Reading a nanobody interface on a HicB-like antitoxin

The target is a protein containing a HicB-like antitoxin domain, from an unclassified member of Candidatus Bathyarchaeota. The site spans strands, helices and loops, and mixes acidic side chains with nonpolar ones. The binder is a 115-residue nanobody, a single antibody domain with three binding loops, CDR1 to CDR3.

Target sequence: MGGVMVKVKGLKLTVVLREEEEGGYSAQCLELPGCISEGETREETLANIREAIEGYLEAFPEELDQLMRKKELVGDNCLRSYHPFLGVKSLRL

Starting nanobody: QVQLVESGGGLVQAGGSLRLSCAASGFTSPPNIIYWYRQAPGKEREWVAAIVTAIDKKEYADSVKGRFTISRDNAKNTVYLQMNSLKPEDTAVYYCYVFLRRKYWGQGTQVTVSA

Here is the predicted structure of the unmutated complex.
Amino acid sequence: MGGVMVKVKGLKLTVVLREEEEGGYSAQCLELPGCISEGETREETLANIREAIEGYLEAFPEELDQLMRKKELVGDNCLRSYHPFLGVKSLRL
Amino acid sequence: QVQLVESGGGLVQAGGSLRLSCAASGFTSPPNIIYWYRQAPGKEREWVAAIVTAIDKKEYADSVKGRFTISRDNAKNTVYLQMNSLKPEDTAVYYCYVFLRRKYWGQGTQVTVSA
Repeated sequence: MGGVMVKVKGLKLTVVLREEEEGGYSAQCLELPGCISEGETREETLANIREAIEGYLEAFPEELDQLMRKKELVGDNCLRSYHPFLGVKSLRL
Repeated sequence: QVQLVESGGGLVQAGGSLRLSCAASGFTSPPNIIYWYRQAPGKEREWVAAIVTAIDKKEYADSVKGRFTISRDNAKNTVYLQMNSLKPEDTAVYYCYVFLRRKYWGQGTQVTVSA
């Protein structure tokens, strides 16, 4: 399944959902290496990845700062308005 | 059953060292991020260190930076916390923590640092 944009701490982040062979879903935040979650449903998994992202950024505040600086420096809507371009196709990159 | 088991706690004098272990079992896939927290009597649980195992990315609370080192055994689902130059304020129950489908906490291991 393709990417979904989630908003955390004023950032729009790209989450990739995957249906698991044994049932349920997993999610991965592309901007935060190693930030994953799992759930029984798509909705539960999205809620879990938000919480995982919050925990990640609390433990790694430098990542939050870097993402906020990139958002300001790029200053454009590419990441936030890329949802038509970055949807499922962001997985192919 | 998913299980996190801490070990290695004990009584040590200030300036001493301890090595804590967190053994993870029962997960369908290895946890990607493992956290250490601690809780002193009468205080809220506080974050100590984290490791993103796939990329060996580590971070520490300011209060332990330079004294504590988090690491992972490549062959095992085991994460370690090496605690050097221990101080009485490091006295706490230490917990490992994983969040995937749910919040998973270990039972905790007591660390007591005497003056």

Every structure and binding effect here is a computer prediction, not a measurement. Residues are numbered sequentially along each chain, without an antibody numbering scheme. Each design makes one mutation in the baseline, the best nanobody so far, and the baseline changes only when a design beats it.

1. V52→M changes a CDR2 valine that rests against the target's Y56 and F60. The prediction flags it as probably far looser than the baseline. No reliable bound arrangement emerges, so the cause is uncertain, but the longer methionine may not fit where compact valine meets these rings.

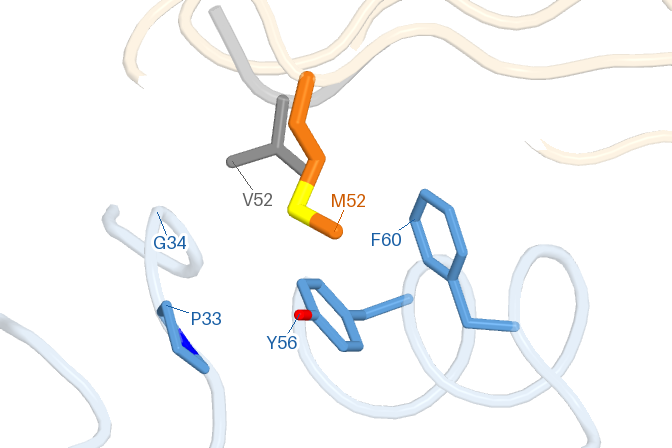
V52→M near target P33, G34, Y56 and F60, with the old side chain in gray, the new one in orange and target residues in blue. Only one of the repeated predictions is pictured each time, with dashes for its possible hydrogen bonds; the text counts only contacts that most of the models share.

2. I33→N replaces a CDR1 isoleucine lying against the target's G34 and Y56. It is worth a look, because it greatly impairs predicted binding. The nanobody can no longer be placed with confidence. Asparagine is similar in size but polar, so this spot likely depends on nonpolar contact.

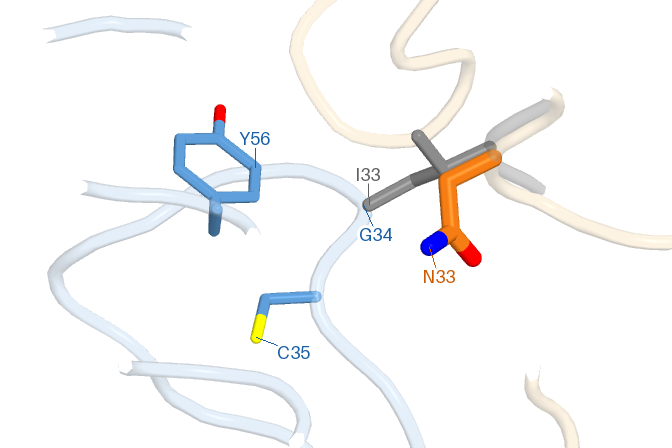
I33→N laid onto the baseline's pose, with target G34, C35 and Y56.

3. E59→K reverses the charge of a CDR2 glutamate that touches the target's A59 and F60 and sits near its negatively charged E62. Against the baseline, predicted binding is weaker. Charge alone would argue for lysine, and with no trustworthy structure for this variant, the contacts don't explain the loss.

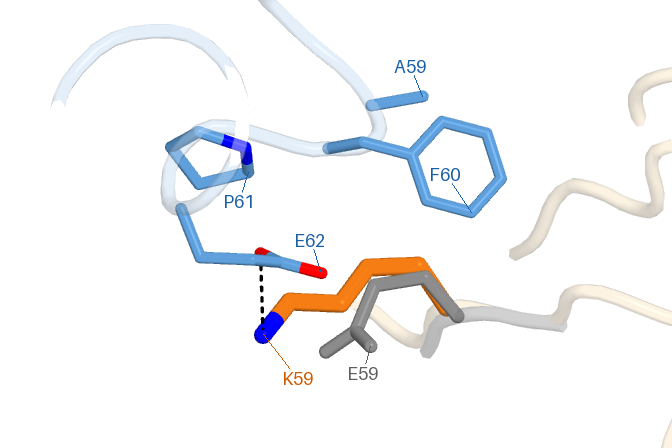
E59→K with target A59, F60, P61 and E62.

4. L100→G removes a CDR3 side chain that leans on target I36, at a position whose backbone hydrogen-bonds to that of target E38. As modeled, the mutation appears to impair binding, and the pose becomes uncertain. Glycine could still make the backbone bond, but it offers I36 no side chain and may leave the loop too flexible.

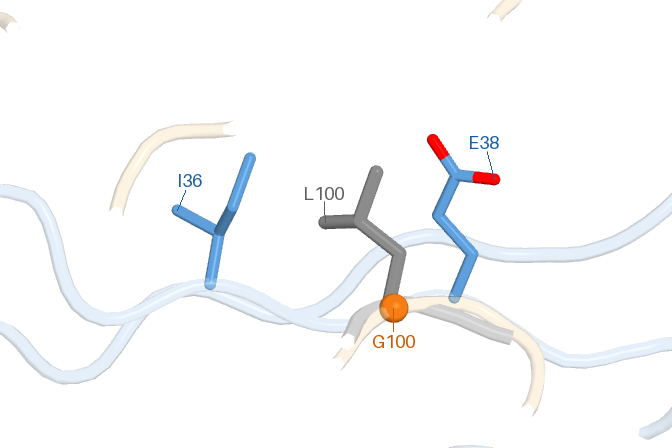
L100→G with target I36 and E38.

5. K58→Y swaps a CDR2 lysine that only grazes target F60. It has essentially no effect on predicted binding and is not kept. The tyrosine also just skims F60, while the nanobody's Y35 gains contact with target G55. Position 58 probably lies too far toward the edge for a ring to help.

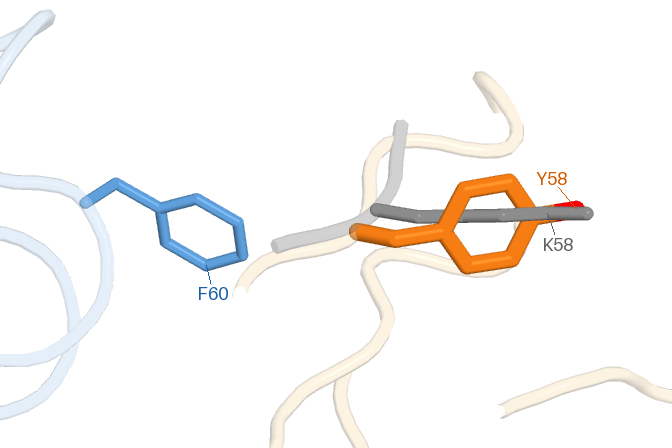
K58→Y with target F60.

6. R101→P replaces a CDR3 arginine that lies along the target's E38 and G39, forms a salt bridge (a pairing of opposite charges) with E40, and hydrogen-bonds through its backbone to N48. Modeling suggests that the binder loses much of its affinity. No convincing complex remains. Proline removes the positive charge and constrains the backbone, and either change could be responsible.

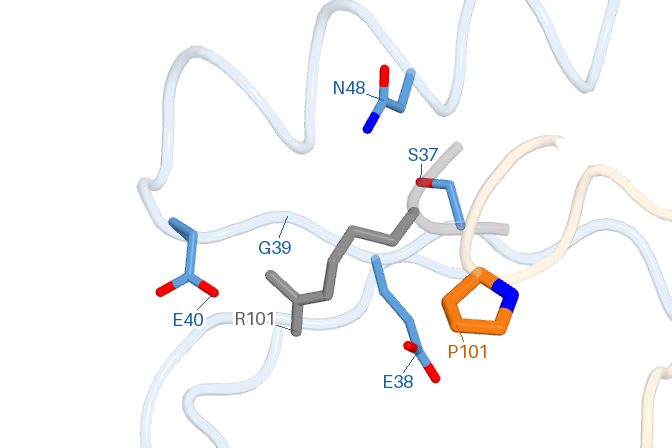
R101→P laid onto the baseline's pose, with target S37, E38, G39, E40 and N48.

7. A54→V enlarges a CDR2 alanine that has no consistent contact with the target. The prediction marks it as probably tighter, and it becomes the baseline. Valine brushes target G34, while the nanobody's K57 stops packing against target E63 but keeps their salt bridge. Extra nonpolar surface may help, though so light a touch hardly explains the gain.

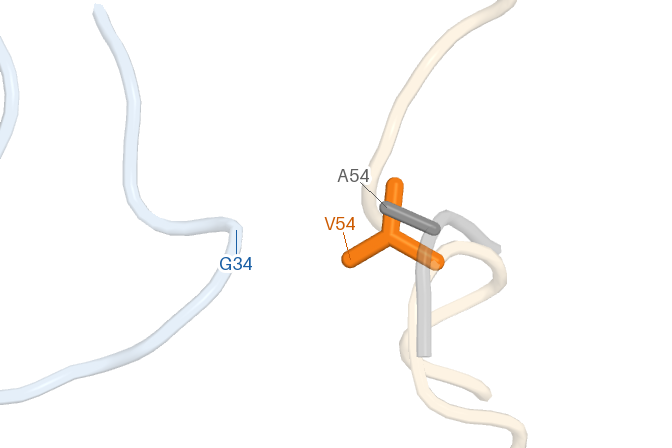
A54→V with target G34.

8. K103→N changes a CDR3 lysine that forms a salt bridge with target E51. It deserves attention because it severely impairs computed binding. The model finds no dependable way to seat the nanobody. Shorter, neutral asparagine cannot form that salt bridge, which suggests the charge pair is an important anchor.

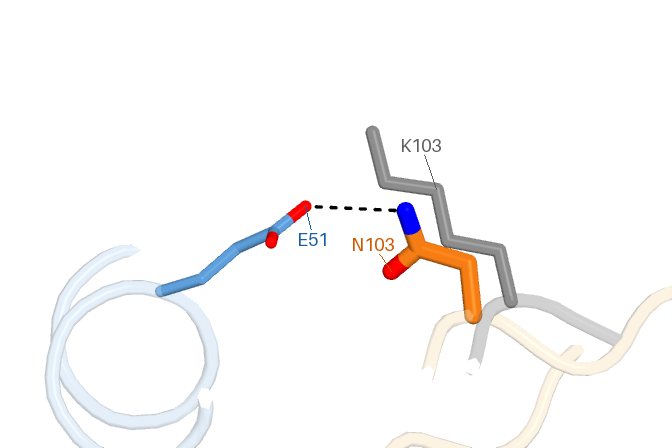
K103→N with target E51.

9. K57→L replaces the CDR2 lysine that rests on target F60 and pairs with target E63. Compared with the baseline, predicted binding is stronger, so L57 is carried forward alongside V54. Leucine gives up the salt bridge and nestles against both F60 and E63. Beside an aromatic ring, nonpolar packing seems to be worth more than this charge pair.

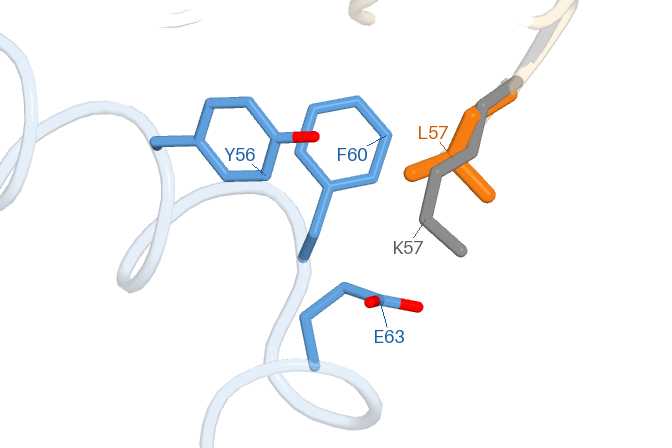
K57→L with target Y56, F60 and E63.

10. N32→Q lengthens a CDR1 asparagine that touches target G34 and hydrogen-bonds to its backbone. In the model, it appears to leave binding unaffected, and N32 stays. Glutamine loses the hydrogen bond but still meets G34 and also reaches target I36, so the changes may cancel.

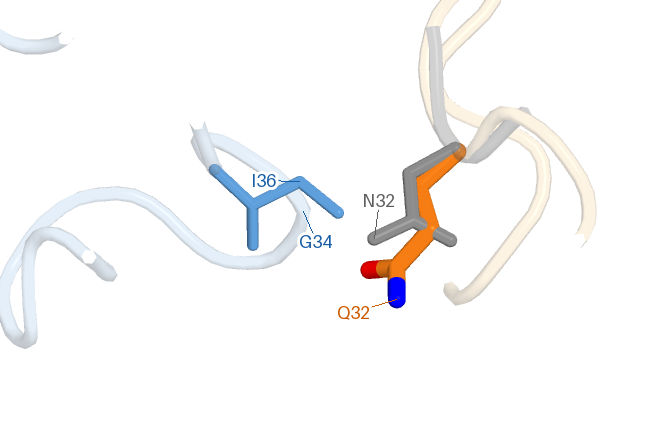
N32→Q with target G34 and I36.

11. T28→R alters a CDR1 threonine that makes no lasting contact with the target. It improves predicted binding and joins V54 and L57 in the baseline. Arginine lies against target E20 and forms a salt bridge with target E38. Its length and positive charge probably let it engage an acidic patch that threonine leaves unused.

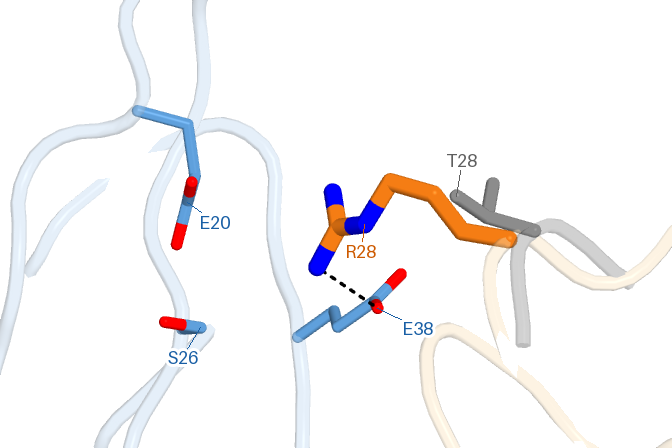
T28→R with target E20, S26 and E38.

12. S29→H changes the neighboring CDR1 serine, which has no regular partner on the target. Modeling suggests that the binder retains its affinity, and the baseline stands. Histidine only skirts the target's E20 and E38, and the nanobody's L100 loses its packing against E38. The new contacts are probably too glancing to offer a net gain.

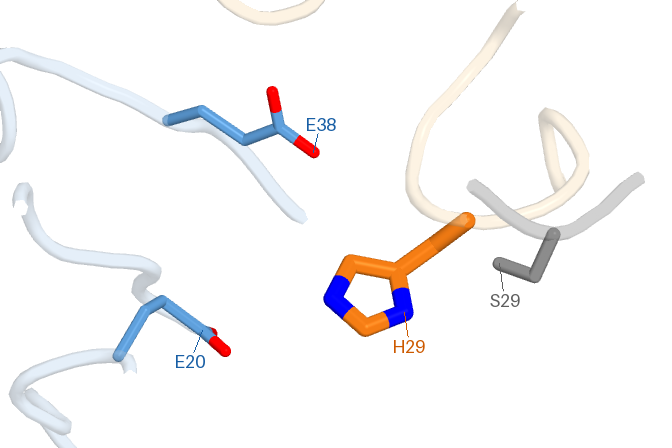
S29→H with target E20 and E38.

13. L57→W puts tryptophan in place of the CDR2 leucine that sits against the target's F60 and E63. The model flags it as probably much looser than the baseline, with no well-defined pose. Tryptophan is also largely nonpolar, but its rigid double ring may be too big for the space.

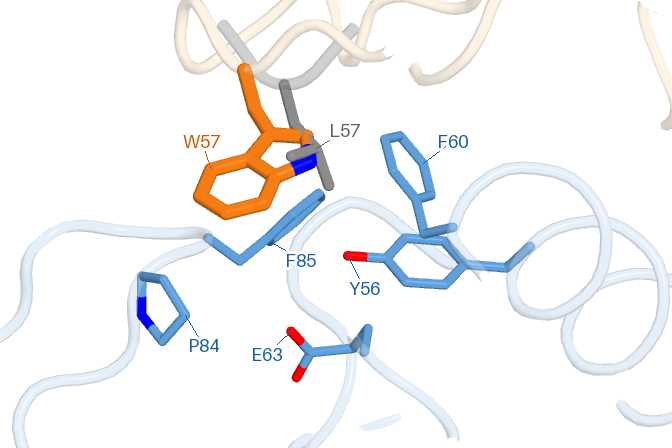
L57→W with target Y56, F60, E63, P84 and F85.

14. L57→Y offers tyrosine to the same target residues, F60 and E63. It is worth examining because it sharply impairs predicted binding. Again the complex is poorly defined. With lysine tolerated, leucine preferred and both aromatics disfavored, the position seems to need a slimmer side chain, ideally a nonpolar one.

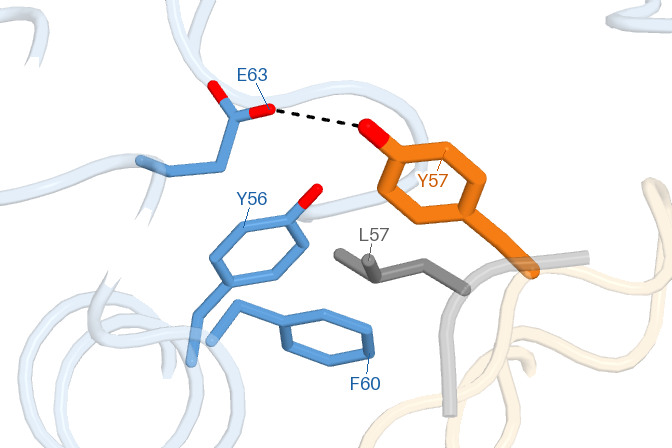
L57→Y with target Y56, F60 and E63.

15. A50→M extends a CDR2 alanine that is in direct contact with target F60. When modeled, it appears to impair binding badly. The nanobody's placement becomes unreliable. Since alanine's single methyl group already reaches the ring, there is likely no room for methionine.

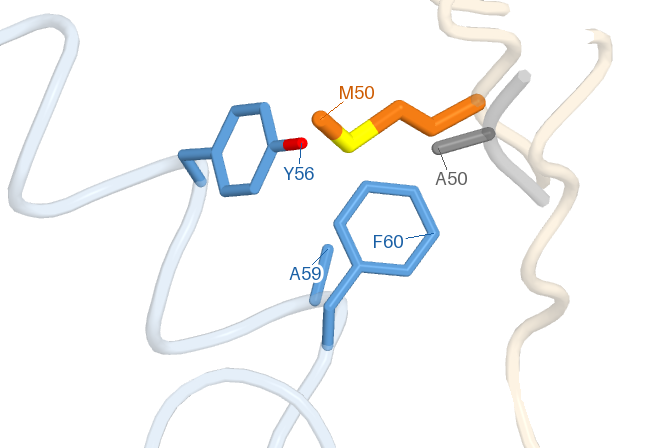
A50→M with target Y56, A59 and F60.

16. R28→P removes the CDR1 arginine that contacts target E20 and pairs with target E38. It weakens predicted binding, so R28 stays. Proline makes only faint contact with E38, although the nanobody's Y35 now presses on target A59. The loss supports a role for arginine's reach and charge, though proline may also reshape the loop.

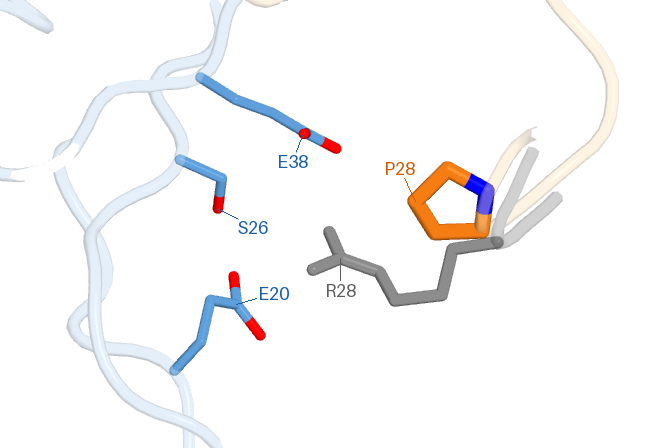
R28→P with target E20, S26 and E38.

17. Y35→S shrinks a CDR1 tyrosine that only lightly touches the target's G55, Y56 and A59. Modeling suggests a large loss of affinity. Serine makes no consistent contact, and hydrogen bonds disappear elsewhere, between nanobody N32 and target G34 and between nanobody L100 and target E38. The tyrosine may brace the binding loops or set the angle at which they meet the target.

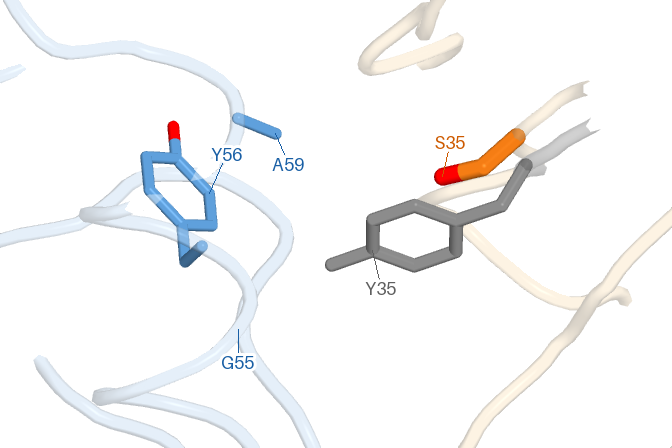
Y35→S with target G55, Y56 and A59.

18. N32→S shortens the CDR1 asparagine that contacts target G34 and hydrogen-bonds to its backbone. The prediction marks it as probably indistinguishable from the baseline, and N32 is retained. Serine keeps both interactions, so its hydroxyl seems able to stand in for the amide.

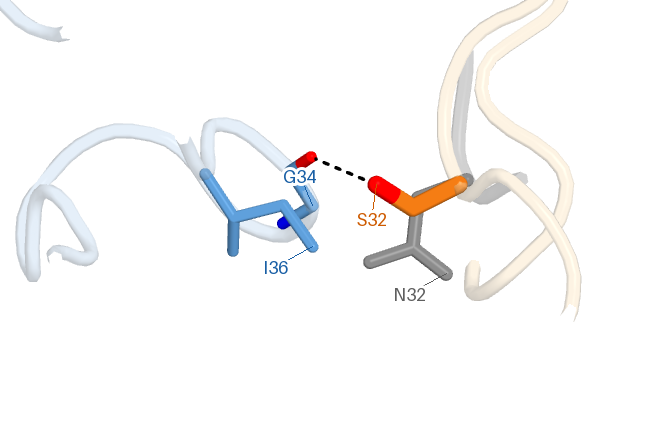
N32→S with target G34 and I36.

The best design overall carries T28→R, A54→V and K57→L. It is predicted to bind far better than the starting nanobody, with moderate confidence in the modeled interface.

Final nanobody: QVQLVESGGGLVQAGGSLRLSCAASGFRSPPNIIYWYRQAPGKEREWVAAIVTVIDLKEYADSVKGRFTISRDNAKNTVYLQMNSLKPEDTAVYYCYVFLRRKYWGQGTQVTVSA

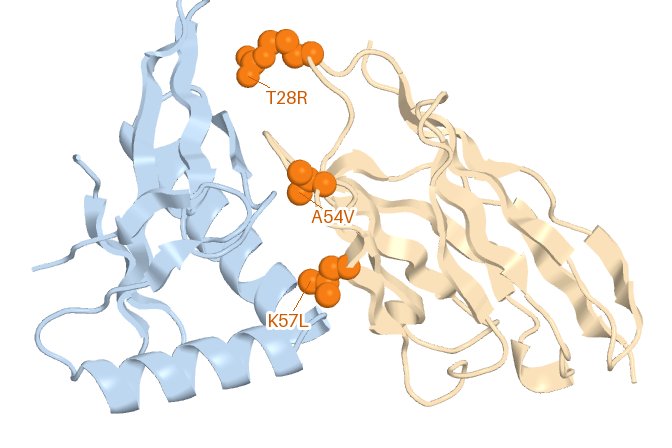
The final complex, with the target in pale blue, the nanobody in pale orange and the side chains changed by T28→R, A54→V and K57→L as orange spheres.

So what does this target want from a binder? Around its Y56, A59 and F60, the predictions favor small to medium nonpolar side chains, supplied by the nanobody's I33, A50, V52 and L57. Fit appears to matter as much as chemistry: methionine at 50 or 52, tryptophan or tyrosine at 57, and asparagine at 33 are all strongly disfavored. The framework's W47 also meets target A59, though it is untested. Nearby, valine is preferred to alanine at 54, and in the final model the nanobody's V54 and I55 both rest on target P33.

Along the acidic part of the site, the predictions favor long, positive side chains. In the final design, the nanobody's R28 pairs with target E38, R101 with target E38 and E40, and K103 with target E51. Every uncharged alternative seen at those positions does worse. The preference is local, however: near the target's E62 and E63, lysine loses to glutamate at binder position 59 and to leucine at 57.

Finally, the predictions favor keeping the nanobody's L100, which covers target I36 and makes a backbone hydrogen bond to target E38, and its Y35, which matters more than its light contacts suggest. The untested F99 adds packing against the target's N48, E51 and A52. Binder positions 29, 32 and 58 tolerate the substitutions tried, making them the likeliest places to vary while the nonpolar patch and the salt bridges stay intact.